# Nanobody mutations against a putative Se/S carrier protein-like domain

The target is a putative Se/S carrier protein-like domain-containing protein from the Terrabacteria group, possibly represented here by a single domain.

Target sequence: MPLRKKPACVIAFSSTSAAMAAEACFQERGLPGRIIPLPREISEGCGLSWKADPKDEEALTKALDDAGIAYDRTYLVTI

Starting nanobody (120 residues): QVQLQESGGGLVQAGGSLRLSCAASGSIFNLEMFGWYRQAPGKQRELVAAIMYDGSTGYANSVKGRFTISRDNAANTVYLQMNSLKPEDTAVYYCNVWVEEGIFSYDQYWGQGTQVTVSS

Predicted complex (target, then binder):
Amino acid sequence: MPLRKKPACVIAFSSTSAAMAAEACFQERGLPGRIIPLPREISEGCGLSWKADPKDEEALTKALDDAGIAYDRTYLVTI
Amino acid sequence: QVQLQESGGGLVQAGGSLRLSCAASGSIFNLEMFGWYRQAPGKQRELVAAIMYDGSTGYANSVKGRFTISRDNAANTVYLQMNSLKPEDTAVYYCNVWVEEGIFSYDQYWGQGTQVTVSS
């Protein structure tokens, strides 16, 4: 199947610990997305990031805020 | 395509140690990140340790200070040293690798898994 790029939300984290805590939080809450390596085109953040559909960004960042998990910022990229 | 083969699992008493190995073969250029995941019965697969292409590492809070991920680039092998094992560490451990395929384009590959059982 040919690879087709689509808009995605990528959440960059301040540390690998935060990124891995975020995965646990999202899984516990049934939230969408997955861990990916931080794309090299994003120059800030740790080497782990979360990829999800842009429509889910608010739910994801709210969950991080509620759990006190630090993240750097979100990016809208085509991947 | 990348094939991953884990080894080193087994039965160990609490407080013991195991070292897992994961050998990568196939199209093994552009390996971006290796990870060790684990899955206990009835639970989702969780990332426990990762090592990025630049050698930086990350650990789940539940294993920090006890587990160490490392890689041997010449052998295309990643290791997970597991010390001070607890019954809660019992799971199937999977090796995973991310491969850069292009701009914002990554694929991941999984090994078959190796059972780690920690008895009290």

The target site spans helical residues T16 to Q27, strand residues R34 to P37, L48 and V77 to I79, and loop residues K5, L38 to E41 and G47. Numbering is sequential along each chain, not by an antibody scheme. All structures and binding changes come from computation, not laboratory measurement. Each candidate is built on and compared with the reference, the best design so far. Mutations are always in the nanobody.

## F34->M and M52->L

Predicted binding is unchanged, and the starting design remains the reference. CDR1 position 34 makes no persistent contact with either side chain. In CDR2, leucine lies against target G47 and L48 just as methionine does.

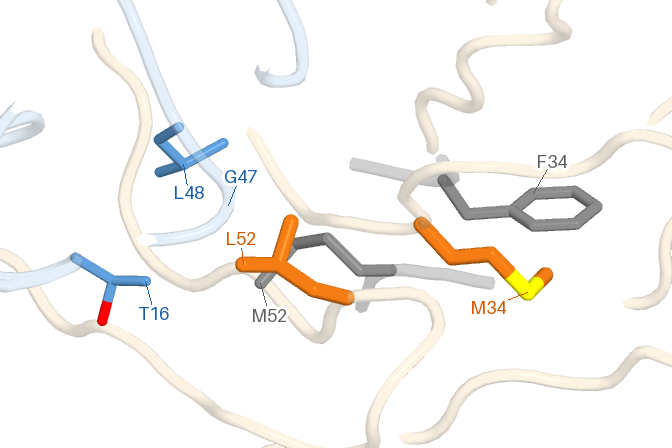
F34->M and M52->L near target T16, G47 and L48, with old side chains gray, new ones orange and target residues blue. The close-ups each come from a single predicted structure, whose polar contacts are dashed; the text follows the consensus of the predictions, so the two can differ.

## M33->F and G58->I

This pair reduces predicted binding, and the complex cannot be modelled reliably. In the reference, CDR1 M33 rests on target P37 and L48, while CDR2 G58 grazes target T16 and M20. Either bulkier replacement could crowd the interface.

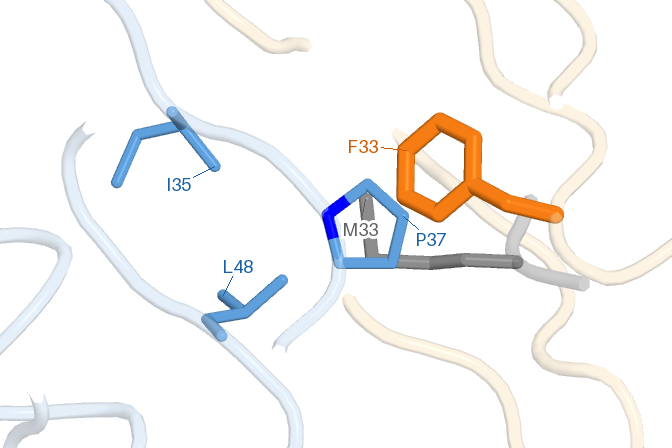
M33->F with target I35, P37 and L48.

## Y53->F and F104->Y

Predicted binding is unchanged. CDR2 position 53 loses its contact with target R40. In CDR3, Y104 keeps target P39 and V77 but trades E41 and I79 for I42 and a backbone hydrogen bond with K51. Nanobody W98 loses target I36. Gains and losses may offset each other.

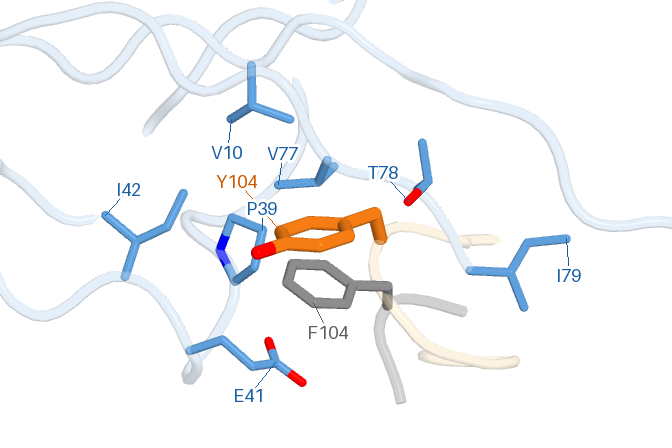
F104->Y with target P39, E41, I42, V77 and I79.

## M52->L and Y106->R

Predicted binding is improved, and this candidate becomes the reference. L52 keeps target G47, though not L48. In CDR3, Y106 lies against target P37 and P39, whereas arginine keeps P37 and hydrogen-bonds to the backbone of P37 and L38. These bonds may outweigh the like charge of nearby target R40 and the contacts lost by nanobody Y53 and F104, but neither mutation is isolated here.

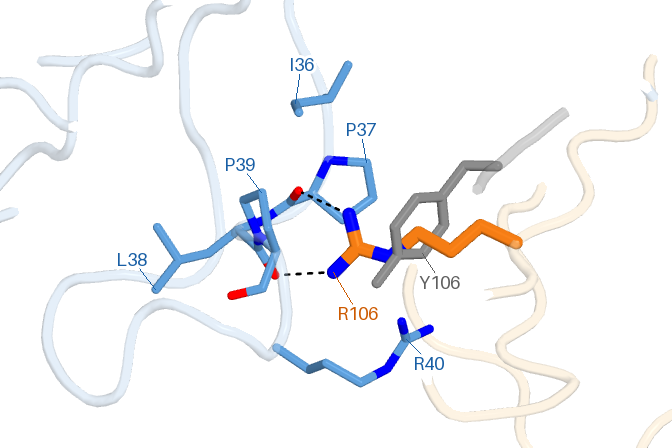
Y106->R with target I36 to R40.

## M33->F and R106->V

Predicted binding is sharply reduced, with no dependable model of the complex. Valine cannot supply arginine's side-chain hydrogen bonds, and phenylalanine may fit poorly against target P37 and L48. Both candidates containing F33 lose ground, although each carries a second mutation.

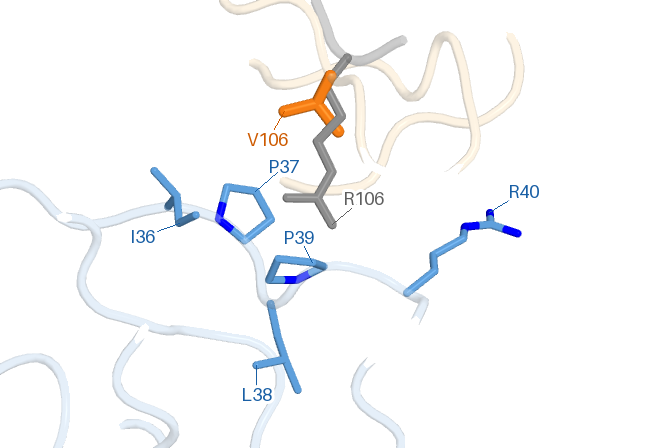
R106->V with target I36 to R40.

## E32->D

Shortening this CDR1 side chain leaves predicted binding unchanged. Glutamate rests on target P37 and aspartate only brushes it, suggesting that this contact contributes little.

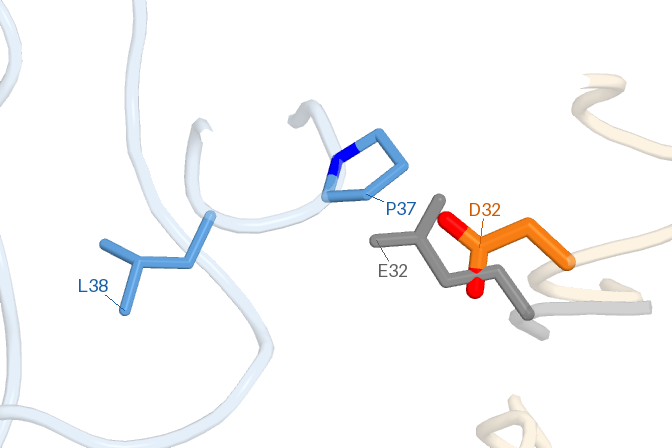
E32->D with target P37 and L38.

## G102->E

Predicted binding is unchanged. CDR3 G102 has no lasting contact, while E102 forms a backbone hydrogen bond with target K5. Nanobody W98, F104 and S105 gain contacts with target R34, P2 and L3, respectively, but R106 loses its P37 packing and L38 bond. The loop appears to exchange contacts without net benefit.

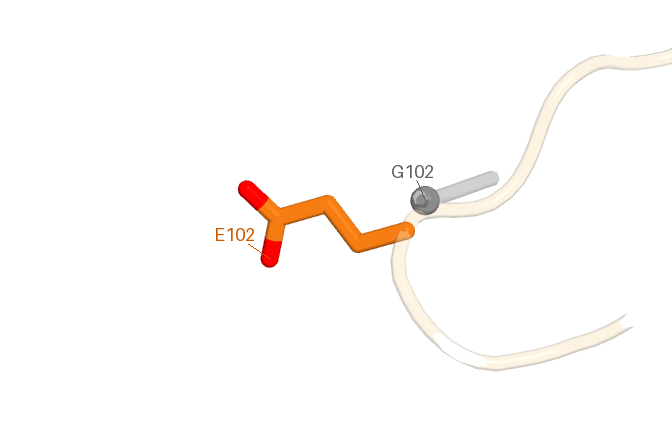
G102->E, with the old nanobody overlaid on the new pose and no target residue close enough to draw.

## I103->P and S105->E

These CDR3 mutations leave predicted binding unchanged, and the reference still carries only M52->L and Y106->R. Position 103 swaps a glancing contact with target R40 for one with K5. E105 reaches target P2, where serine has no stable partner, and nanobody F104 regains target E41.

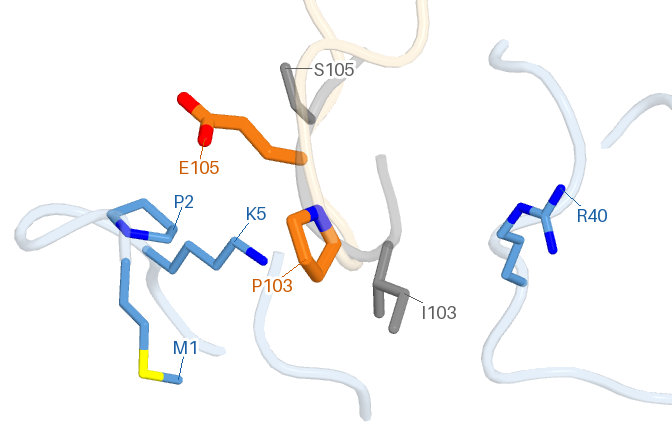
I103->P and S105->E with target M1, P2, K5 and R40.

## T57->I

Predicted binding is improved, and I57 joins the reference. This CDR2 position makes a backbone hydrogen bond with target T16 both before and after, so the contacts do not explain the gain.

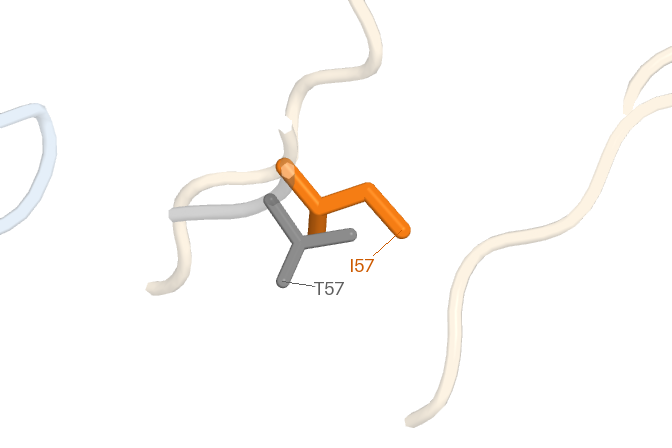
T57->I, with no target residue close enough to draw.

## L52->N

Asparagine greatly reduces predicted binding. In the current reference, leucine lies against both target G47 and L48, and asparagine replaces this packing with a hydrogen bond to the G47 backbone. Nanobody Q44, L47 and R106 also lose interactions with target Q27, E23 and P37, respectively. A nonpolar side chain here probably helps seat the wider interface.

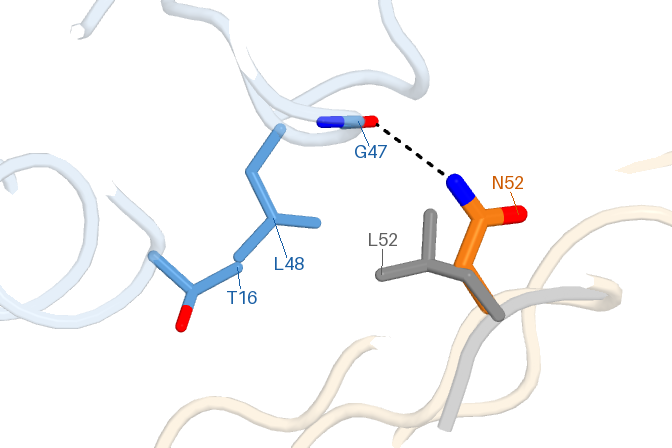
L52->N with target T16, G47 and L48.

## L52->M and R106->F

Predicted binding is strongly reduced. Methionine keeps target G47 and L48. Phenylalanine lies on target P37 and P39 but cannot make arginine's bonds to the target backbone. Nanobody I103 and F104 gain packing, while E100 comes close to the like charge of target E41. The lost bonds and this repulsion may both contribute.

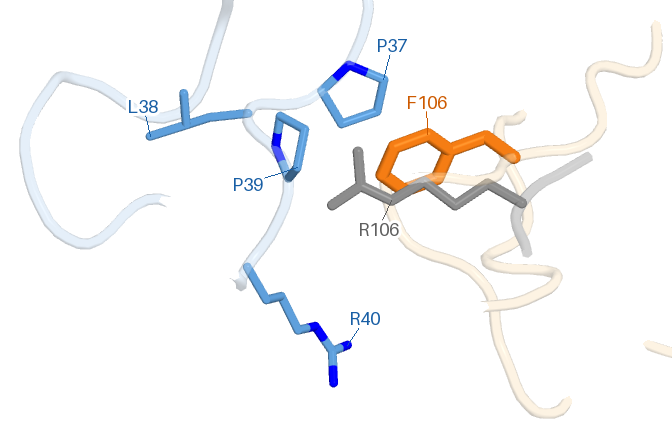
R106->F with target P37 to R40.

## L52->M

Alone, this mutation reduces predicted binding. Methionine touches target L48 but loses G47. Branched leucine may fit better, although the opposite exchange gave no gain alongside F34->M, so the preference may depend on context.

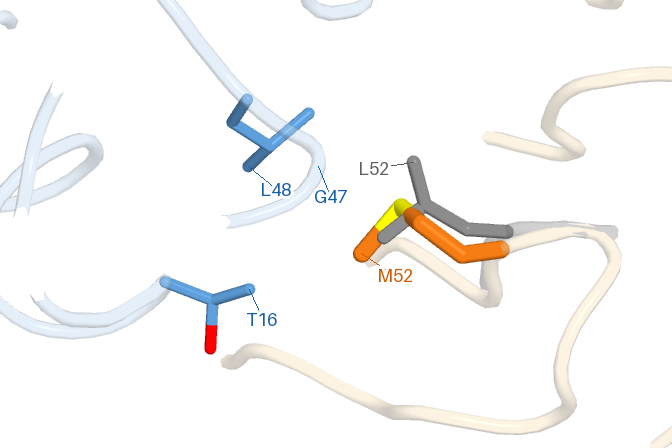
L52->M with target T16, G47 and L48.

## R106->F

Predicted binding is reduced, though less than with L52->M included. The ring again trades hydrogen bonds for packing on target P37 and P39, and nanobody E100 again approaches target E41. Added packing apparently fails to cover these costs.

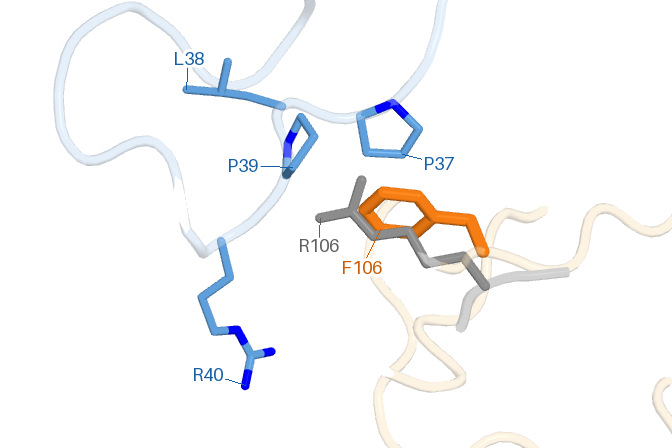
R106->F with target P37 to R40.

## G58->Y and F104->M

A large reduction in predicted binding follows, and the binding geometry is uncertain. In the reference, nanobody F104 only grazes target K5, and G58 sits close to target T16 and M20. Tyrosine may be too large there, as isoleucine may have been, but position 58 is never varied alone.

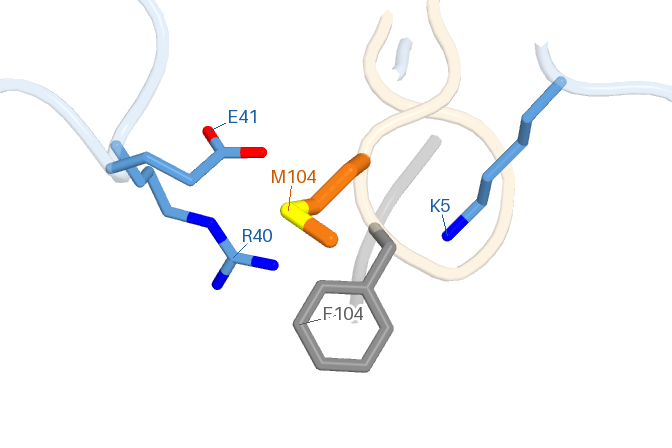
F104->M with target K5, R40 and E41.

## E100->Y and R106->Y

Predicted binding is improved, making this the new reference. CDR3 position 100 gives up its salt bridge with target R40, keeps its packing there and gains a hydrogen bond to E41. The restored Y106 leaves target P37 for P39 and I79, and hydrogen-bonds to E41 and the R40 backbone. Nanobody E32 gains target R40, and I103 gains K5 and E41.

Tyrosine offers both a ring and a hydrogen-bond donor, which may suit this loop of prolines and mixed charges. The starting design has Y106 without these bonds, so its role probably depends on its surroundings.

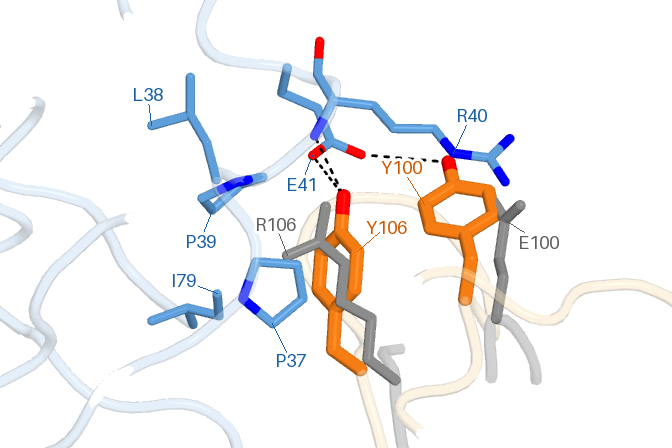
E100->Y and R106->Y with target P37 to E41 and I79.

## Y100->E and I103->R

Predicted binding is markedly reduced. E100 recovers the salt bridge with target R40 but loses the bond to E41. R103 only skims target K5, giving up isoleucine's backbone bond there and its packing on E41. Nanobody E32, M33 and L47 also lose contacts. The salt bridge appears insufficient to compensate, though the two mutations' effects cannot be separated.

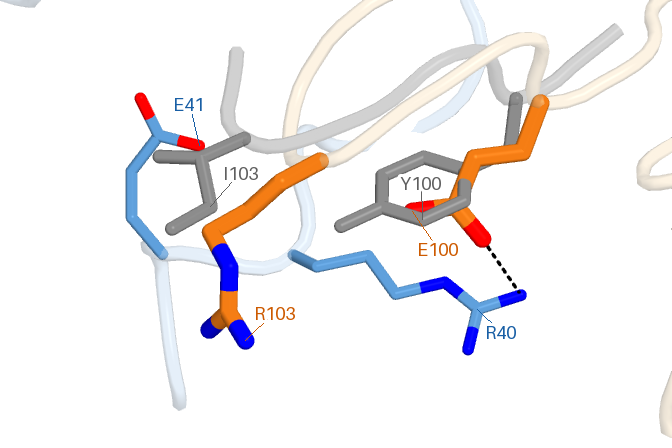
Y100->E and I103->R with target R40 and E41.

## Final design

The best design carries M52->L, T57->I and E100->Y, with position 106 back at tyrosine. Its predicted binding is greatly improved over the start, and its interface is modelled with confidence.

Final sequence: QVQLQESGGGLVQAGGSLRLSCAASGSIFNLEMFGWYRQAPGKQRELVAAILYDGSIGYANSVKGRFTISRDNAANTVYLQMNSLKPEDTAVYYCNVWVYEGIFSYDQYWGQGTQVTVSS

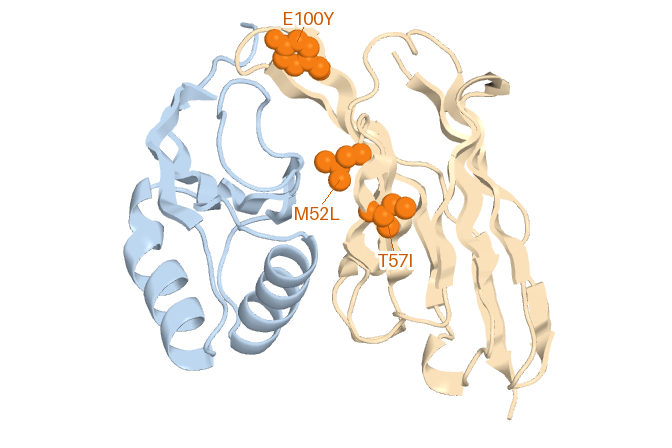
The final complex, with the target pale blue, the nanobody pale orange and side chains that differ from the start as orange spheres.

## What the predictions favor

Along target P37 to E41, the predictions favor side chains that both pack and donate hydrogen bonds, particularly nanobody Y100 and Y106 together. Nanobody W98 and F104 add aromatic packing on target I36, P37, P39, V77 and I79, while E32 pairs with target R40. Around target G47 and L48, they favor flexible or branched nonpolar residues, namely nanobody M33 and L52. Nanobody I57 is preferred to threonine for reasons that remain unclear. Framework Q44, R45, L47 and K64, never varied, hold the target's helical face.

The predictions disfavor asparagine at nanobody position 52 and, less strongly, methionine there, as well as phenylalanine in place of R106. Evidence from paired mutations also cautions against F33, bulky residues at 58, V106, and E100 combined with R103.